User: The target is a bacterial HD domain-containing protein: MMYSHTFLTKEELEHILQYKIDPLELNRIISAYDMADWAYGDKKTLDGSMYFFHVTRVCKILINELNIYDPEMLISALLHDVYQKIEEITPEIIIYNFGPYIAYLMEILKHDLKYIKSKPFTFGENEVVRIPVDDYLILWLSEHLDNFRCLEITPNFSPVNYILNITQTLIAQSKNSDNVAIKYLITELKKERNKILG

The starting nanobody, numbered sequentially along its chain, is: QVQLQESGGGLVQSGGSLRLSCAASRNISSLFFTGWYRQAPGNQRELVASIFSGSMVYYVDSVKGRFTISRDIAENTVYLQMNSLNPEDTAVYYCKGVTRTPDGYEFYWGKGTQVTVSS

Computed backbone of the complex, before any changes:
């Protein structure tokens, strides 16, 4: 089976997480999984595979490769493009069902660091403003790593150039991080780049 | 194709309750999104409450805590329980459904049911 046709099933996700997080948080993640499945539907990625499979594999990277079980991160990975796919899923609906931080992460993902620094996240009145650089970088690097792993072997330069350009941007934005998950993701991206560039 | 028919509207005094029903002509499990909308005279139609995939819900602030949306798959019906009604809730209430198709999405609207809340 080609990598792009692989995906994390709901049953596998439940099995992995049932002893790692509490049942209410697991139910929130499963609700996000179901929303993503419906919202992405039969929509395709650039390589022609199902977009829903891609977002489940981003979850799989977070869980299996990074040991990240944080519901905020997993839900954000699943839902990061739903606004672009269906109008009925609005930021207000995401805030109501999943909370304001997930809606914030969905808004800032794939923007540059200047944008993120101009839109810090706050909880409640008079809270110290936070900029979640590590969460943002982990999500975007993981999302992009899956896109890179889905590249076909045959040379079609249009999608390859796009992916290489984003890889360069992400490495530049992440190069000074001390975060072990970010360092791992950069290393994995460089491995994928070497497969293409030799 | 899905057809939606609302019922349960009527005249009620302020503080009263009504239960709206939205009956689907086919199995509602094919409707991932079902929403209740309302339109008062001279206003645009506005979302009131929605339910996704059977358990995820949303309510506009003006009805939160007073209205409850639910689904009954066996009866192919979506409900809107409306409690503590006030005159500002007076409107025609419409049910909307969304289903996935091979080419995208299809949207279905009911005919509407009148809700009138007297002071």
């Amino acid at each position: 089976m080609m990598y792009s046709h692989t995906f994390l099933t709901k049953e596998e996700l439940e099995h992995i997480l049932q002893y790692k997080i509490d049942p209410l948080e697991l139910n929130r993640i499963i609700s996000a999984y179901d929303m993503a499945d419906w919202a992405y539907g039969d929509k395709k990625t650039l390589d022609g595979s199902m977009y829903f499979f891609h977002v489940t594999r981003v979850c799989k990277i977070l869980i299996n490769e990074l040991n990240i079980y944080d519901p905020e991160m997993l839900i954000s990975a699943l839902l990061h493009d739903v606004y672009q796919k269906i109008e009925e899923i609005t930021p207000e609906i995401i805030i109501y069902n999943f909370g304001p931080y997930i809606a914030y992460l969905m808004e800032i993902l794939k923007h540059d660091l200047k944008y993120i620094k101009s839109k810090p996240f706050t909880f409640g009145e008079n809270e110290v403003v936070r900029i979640p650089v590590d969460d943002y970088l982990i999500l975007w690097l993981s999302e992009h790593l899956d896109n890179f792993r889905c590249l076909e072997i045959t040379p079609n330069f249009s999608p390859v150039n796009y992916i290489l350009n984003i890889t360069q941007t992400l490495i530049a934005q992440s190069k000074n991080s001390d975060n072990v998950a970010i360092k791992y993701l950069i290393t994995e991206l460089k491995k994928e780049r070497n497969k293409i560039l030799g | 194709q899905v057809q939606l028919q609302e019922s349960g509207g009527g005249l009620v005094q302020s503080g009263g309750s009504l239960r709206l029903s939205c009956a689907a002509s086919r199995n509602i499990s094919s409707l991932f999104f079902t929403g209740w909308y309302r339109q008062a005279p001279g206003n645009q139609r506005e979302l009131v409450a929605s339910i996704f995939s059977g358990s995820m819900v949303y309510y506009v602030d003006s009805v939160k805590g007073r209205f409850t949306i639910s689904r009954d798959i066996a009866e192919n019906t979506v409900y809107l329980q409306m409690n503590s009604l006030n005159p500002e809730d007076t409107a025609v209430y419409y049910c909307k459904g969304v289903t996935r198709t091979p080419d995208g999405y299809e949207f279905y609207w009911g005919k509407g049911t009148q809700v009138t809340v007297s002071s």

Advisor: Every structure and outcome here is a computed prediction, with no binding measurements behind it.

User: What happens on changing the binder's phenylalanine 107 to lysine?

Advisor: Phe107, in CDR3, rests against the target's Glu88. The modelled interaction gets much stronger, and this mutant becomes the reference, the design that further changes build on. Lys107 still lies against Glu88 and forms salt bridges with both it and neighbouring Glu87. A positive charge probably suits this acidic pair better than an aromatic ring does.

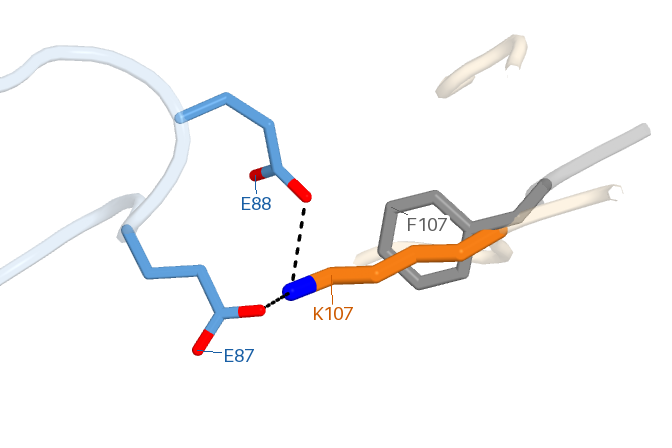
Phenylalanine 107 to lysine beside Glu87 and Glu88, with the old side chain gray, the new one orange and target residues blue. The close-ups each come from a single predicted structure, whose polar contacts are dashed; the text follows the consensus of the predictions, so the two can differ.

User: What about tyrosine 58 to aspartate?

Advisor: Tyr58, in CDR2, lies against the target's Glu92, Ile93 and Tyr96. The mutant is predicted to bind far more weakly, so the reference stays. It has no reliable placement on the target. Aspartate likely gives up the ring's broad contact while bringing a negative charge near Glu92.

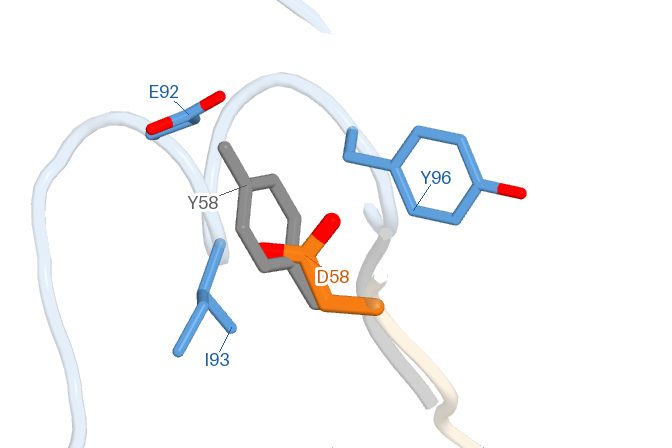
Tyrosine 58 to aspartate, with target Glu92, Ile93 and Tyr96.

User: And valine 98 to methionine with lysine 107 to isoleucine?

Advisor: Both CDR3 residues touch the target's Glu88, and Lys107 also pairs with Glu87. Together the changes are expected to hurt and are dropped. Met98 reaches target Ile86 and Glu88, but Ile107 only grazes Glu88. The lost salt bridges are the likely cost, though methionine may contribute.

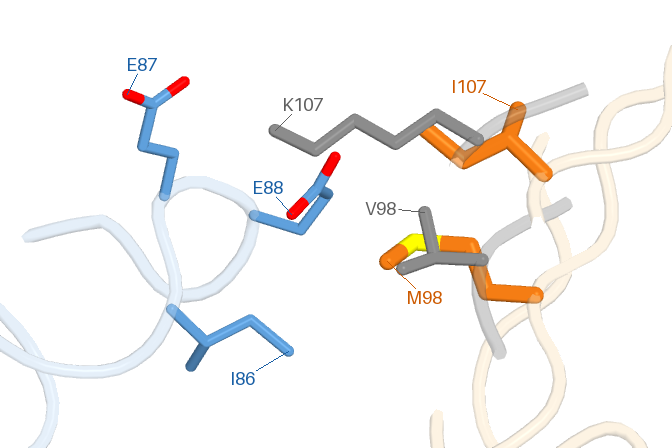
Valine 98 to methionine and lysine 107 to isoleucine, near target Ile86, Glu87 and Glu88.

User: How about serine 53 to lysine, tyrosine 59 to isoleucine and arginine 100 to serine?

Advisor: In CDR2, Ser53 has no stable contact and Tyr59 brushes target Tyr96. Arg100, in CDR3, hydrogen-bonds to the backbone of target Trp38 and Ala39 and touches Gly41. The set is predicted to be harmless but no improvement, so the reference stands. Lys53 meets Trp38, Ile59 still brushes Tyr96, and Ser100 hardly reaches the target. Either the arginine's bonds are dispensable or the new contact offsets their loss.

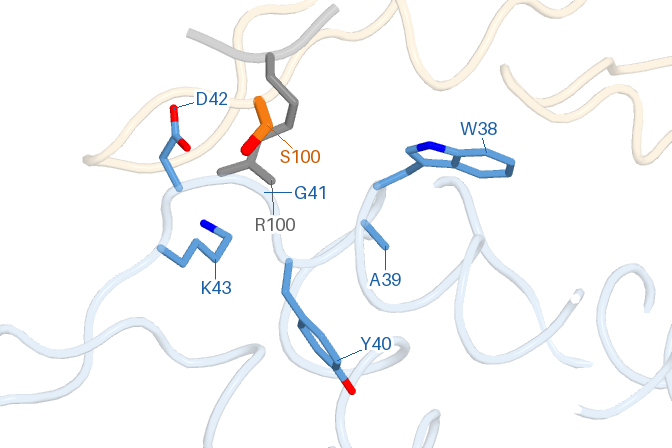
Arginine 100 to serine, beside the target stretch from Trp38 to Lys43.

User: What do valine 57 to threonine, tyrosine 105 to phenylalanine and lysine 107 to serine do?

Advisor: Val57, in CDR2, makes a backbone hydrogen bond to target Asn97. Tyr105, in CDR3, bonds to the backbone of target Ala39 and touches Lys85 and Ile86, while Lys107 bridges the acidic pair. This mutant is expected to be a weaker binder and is set aside. Thr57 keeps its bond, Phe105 contacts Ala39 and Ile86 without one, and Ser107 loses the salt bridges. The missing charge is again the likeliest cause.

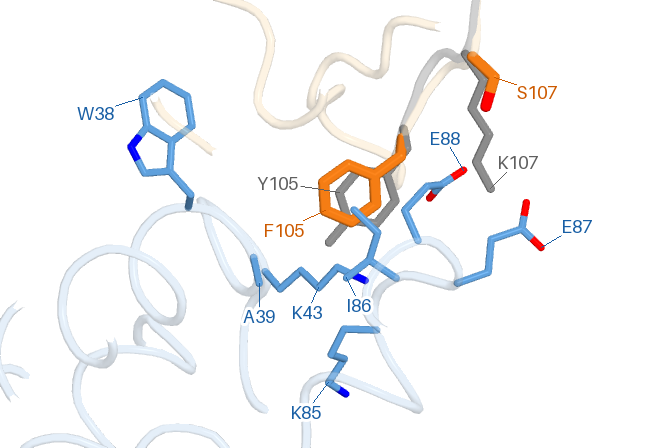
Tyrosine 105 to phenylalanine and lysine 107 to serine, with target Ala39, Ile86, Glu87 and Glu88.

User: And tyrosine 58 to lysine with lysine 96 to arginine?

Advisor: Tyr58 sits on the target helix bearing Ile93, and the binder's Lys96, in CDR3, forms a salt bridge with target Glu88. The pair is predicted to be very harmful and is not kept. No dependable bound arrangement emerges. Arginine preserves the charge at 96, so suspicion falls mainly on losing the ring at 58.

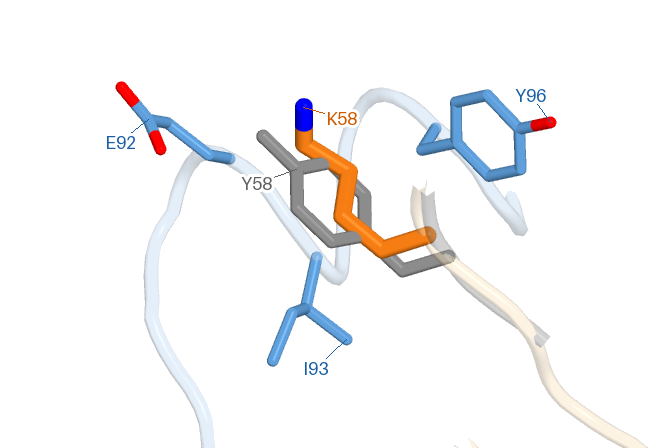
Tyrosine 58 to lysine, with target Glu92, Ile93 and Tyr96.

User: What about serine 53 to histidine with arginine 100 to methionine?

Advisor: Ser53 lacks a steady partner, while Arg100 bonds to the target backbone at Trp38 and Ala39. The modelled interaction gets weaker, leaving the reference in place. Both new side chains lean on Trp38, and the hydrogen bonds disappear. Since the mutant with serine at 100 also loses them and holds level, that loss alone does not explain this result.

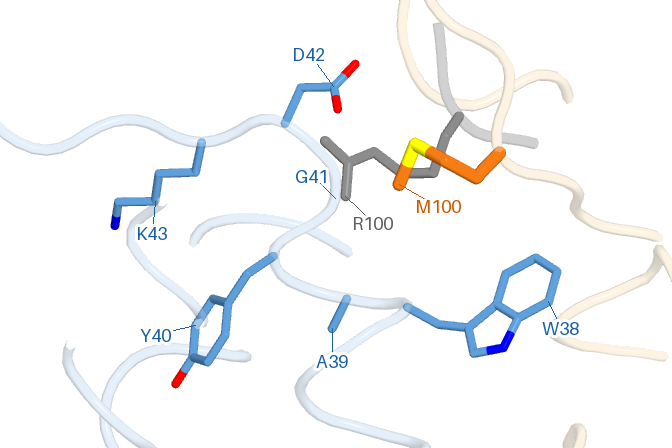
Arginine 100 to methionine, beside target Trp38 through Lys43.

User: How do phenylalanine 32 to leucine, valine 98 to tyrosine and tyrosine 105 to leucine fare?

Advisor: Phe32, in CDR1, touches target Trp38, Val98 touches Glu88, and Tyr105 contacts Ala39, Lys85 and Ile86. The mutant is predicted to bind much more weakly and is discarded. All three new residues meet Trp38, and Tyr98 hydrogen-bonds to Glu88, but Leu105 lacks the bond to Ala39. The binder's Phe52 also loses target Ile89 and Ile93, suggesting that the combination shifts the fit, perhaps through the bulk at 98.

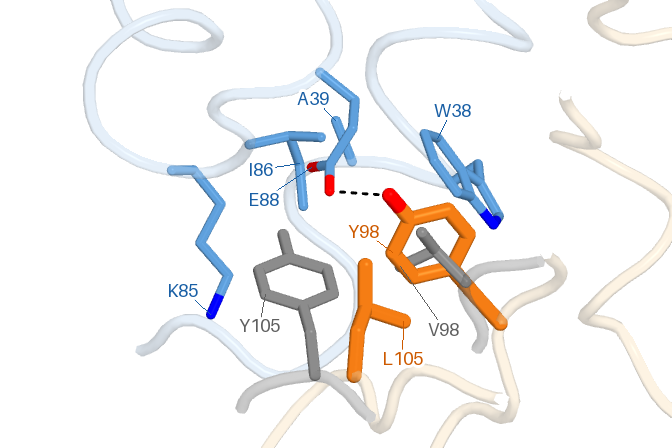
Tyrosine 105 to leucine and valine 98 to tyrosine, with target Trp38, Ala39, Ile86 and Glu88.

User: And valine 57 to serine with valine 98 to isoleucine?

Advisor: Val57 bonds to target Asn97, and Val98 touches target Glu88. Predicted binding is about the same, so the reference remains. Ser57 keeps the bond, as expected of a backbone interaction. Ile98 adds contact with target Trp38 and Ile86, with no evident net benefit.

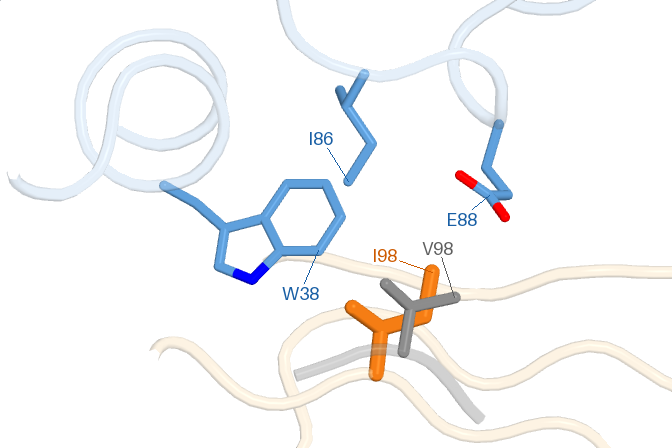
Valine 98 to isoleucine, among target Trp38, Ile86 and Glu88.

User: What does serine 50 to arginine do?

Advisor: Ser50, in CDR2, only just reaches target Ile93. The change is expected to hurt greatly and is dropped. The binder can no longer be placed with confidence, probably because a long, charged side chain does not fit beside this hydrophobic patch.

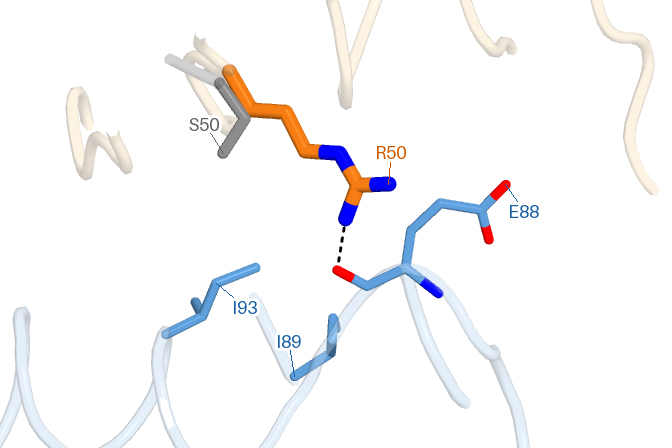
Serine 50 to arginine, near target Glu88, Ile89 and Ile93.

User: How about methionine 56 to leucine with tyrosine 105 to phenylalanine?

Advisor: Met56, in CDR2, nestles among target Ser31, Met35, Asn97 and Phe98, and Tyr105 bonds to the backbone of target Ala39. This mutant is predicted to bind more tightly and becomes the reference. Leu56 contacts Ser31, Met35 and Asn97, while Phe105 rests on target Ala39 and Ile86. The less flexible leucine may suit its niche, and the hydroxyl at 105 seems unnecessary, but neither change can be credited alone.

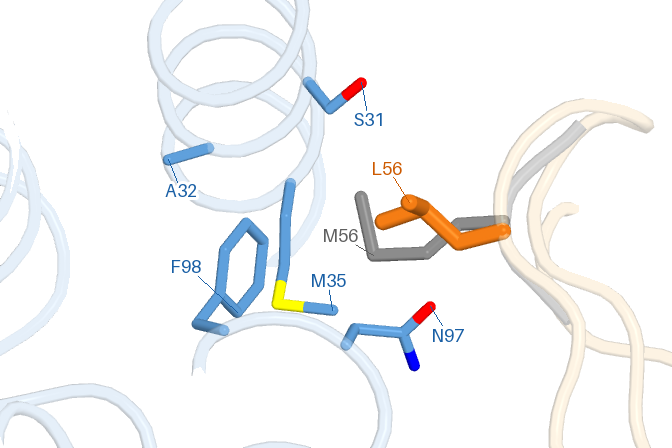
Methionine 56 to leucine, among target Ser31, Met35, Asn97 and Phe98.

User: What about phenylalanine 33 to glycine, tyrosine 58 to serine and tyrosine 59 to threonine?

Advisor: Phe33, in CDR1, touches target Glu88, Tyr58 covers Glu92, Ile93 and Tyr96, and Tyr59 skims Tyr96. The mutant is expected to be a far weaker binder, so the reference holds. Its position on the target is uncertain. Removing three rings likely strips away too much contact surface, consistent with the other ring losses at 58.

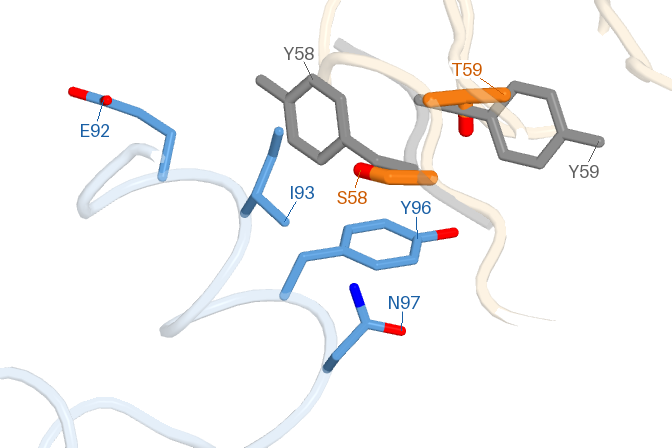
Tyrosine 58 to serine and tyrosine 59 to threonine, laid onto the reference pose near target Glu92, Ile93, Tyr96 and Asn97.

User: And leucine 56 to threonine with valine 57 to isoleucine?

Advisor: Leu56 touches target Ser31, Met35 and Asn97, and Val57 bonds to Asn97. The modelled interaction gets much weaker, and neither change is kept. Ile57 retains the backbone bond, but Thr56 no longer reaches Ser31. The shorter, more polar threonine probably fills the niche poorly, although isoleucine could share the blame.

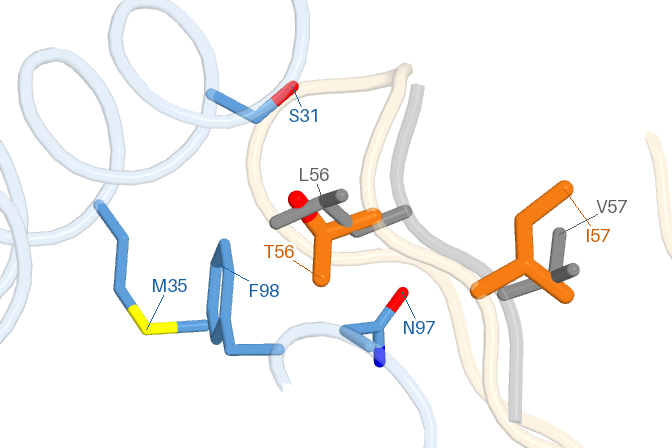
Leucine 56 to threonine and valine 57 to isoleucine, with target Ser31, Met35, Asn97 and Phe98.

User: What do serine 53 to alanine, glycine 54 to threonine and proline 102 to glycine do?

Advisor: None of these residues, the first two in CDR2 and the third in CDR3, contacts the target consistently. The set is predicted to be helpful and becomes the reference. Ala53 settles against target Trp38, Thr54 meets Asp34 and Met35, and Gly102 grazes Asp42. The added contact along the target helix plausibly explains the gain, though the individual contributions are unresolved.

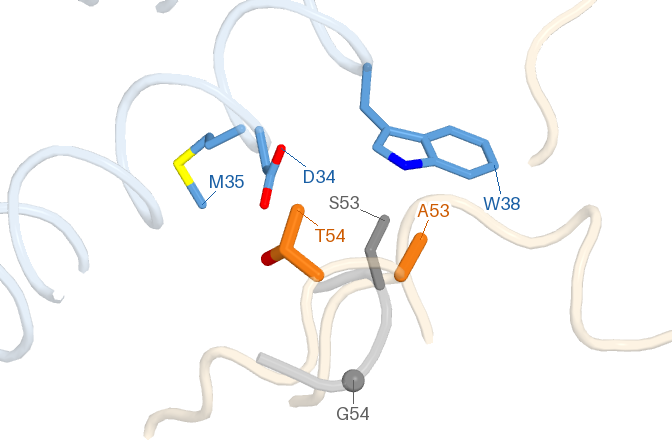
Glycine 54 to threonine and serine 53 to alanine near target Asp34, Met35 and Trp38, with the old binder laid onto the new pose.

User: How about tyrosine 58 to phenylalanine, glycine 102 to proline and aspartate 103 to isoleucine?

Advisor: Tyr58 lies on target Glu92, Ile93 and Tyr96, Gly102 grazes Asp42, and Asp103, in CDR3, has no stable partner. The changes are expected to make little difference and are not adopted. Phe58 keeps the same contacts, suggesting that the ring matters more than its hydroxyl. Pro102 and Ile103 stay peripheral, hinting that the preceding gain comes from CDR2.

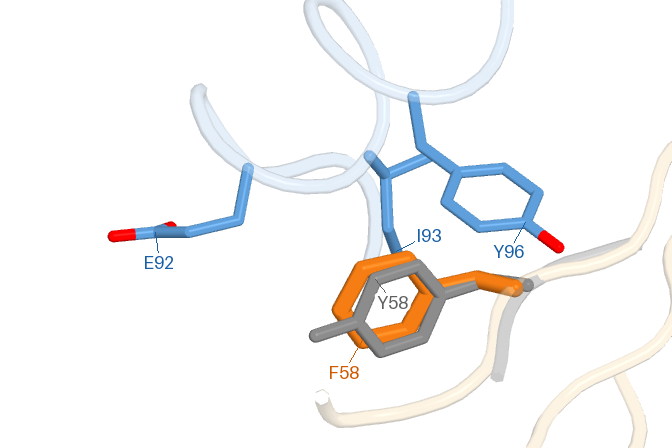
Tyrosine 58 to phenylalanine, with target Glu92, Ile93 and Tyr96.

User: And phenylalanine 32 to alanine with lysine 107 to arginine?

Advisor: In this reference, Phe32 touches target Trp38, Ala39, Ile86 and Ile89, and Lys107 bridges Glu87 and Glu88. The modelled interaction is essentially unchanged, so the reference stays. Arg107 keeps both salt bridges, while Ala32 retains only Trp38. Either positive residue seems to serve at 107, and the ring at 32 appears less important than its contacts suggest.

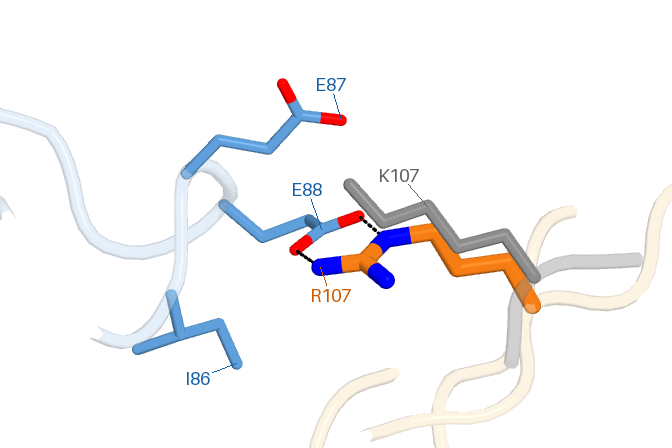
Lysine 107 to arginine, beside target Ile86, Glu87 and Glu88.

User: Which design comes out best overall?

Advisor: It carries Ala53, Thr54, Leu56, Gly102, Phe105 and Lys107, and is predicted to bind far more tightly than the starting nanobody, with a confidently modelled interface. Its sequence is: QVQLQESGGGLVQSGGSLRLSCAASRNISSLFFTGWYRQAPGNQRELVASIFATSLVYYVDSVKGRFTISRDIAENTVYLQMNSLNPEDTAVYYCKGVTRTGDGFEKYWGKGTQVTVSS

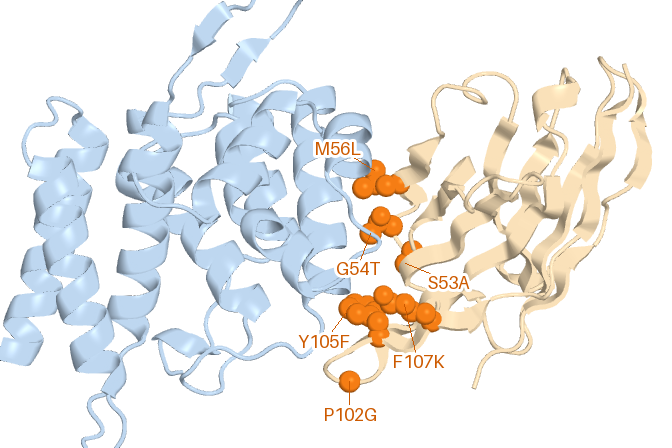
The whole final complex, with the target pale blue, the binder pale orange and side chains that differ from the start as orange spheres.

User: What does this target want from a binder?

Advisor: The predictions favor lysine or arginine at binder position 107, facing the target's Glu87 and Glu88, and an aromatic ring at 58, against the target's Glu92, Ile93 and Tyr96. From combined changes, they also favor a hydrophobic side chain such as leucine at 56 beside target Met35, compact residues at 53 and 54 along the helix bearing Trp38, and a ring at 105 near target Ala39 and Ile86. Position 57 bonds through its backbone with every side chain tried.

They argue against neutral residues at 107, small or charged ones at 58, and arginine at 50. Threonine at 56 and tyrosine at 98 also look risky, though each appears only alongside other changes.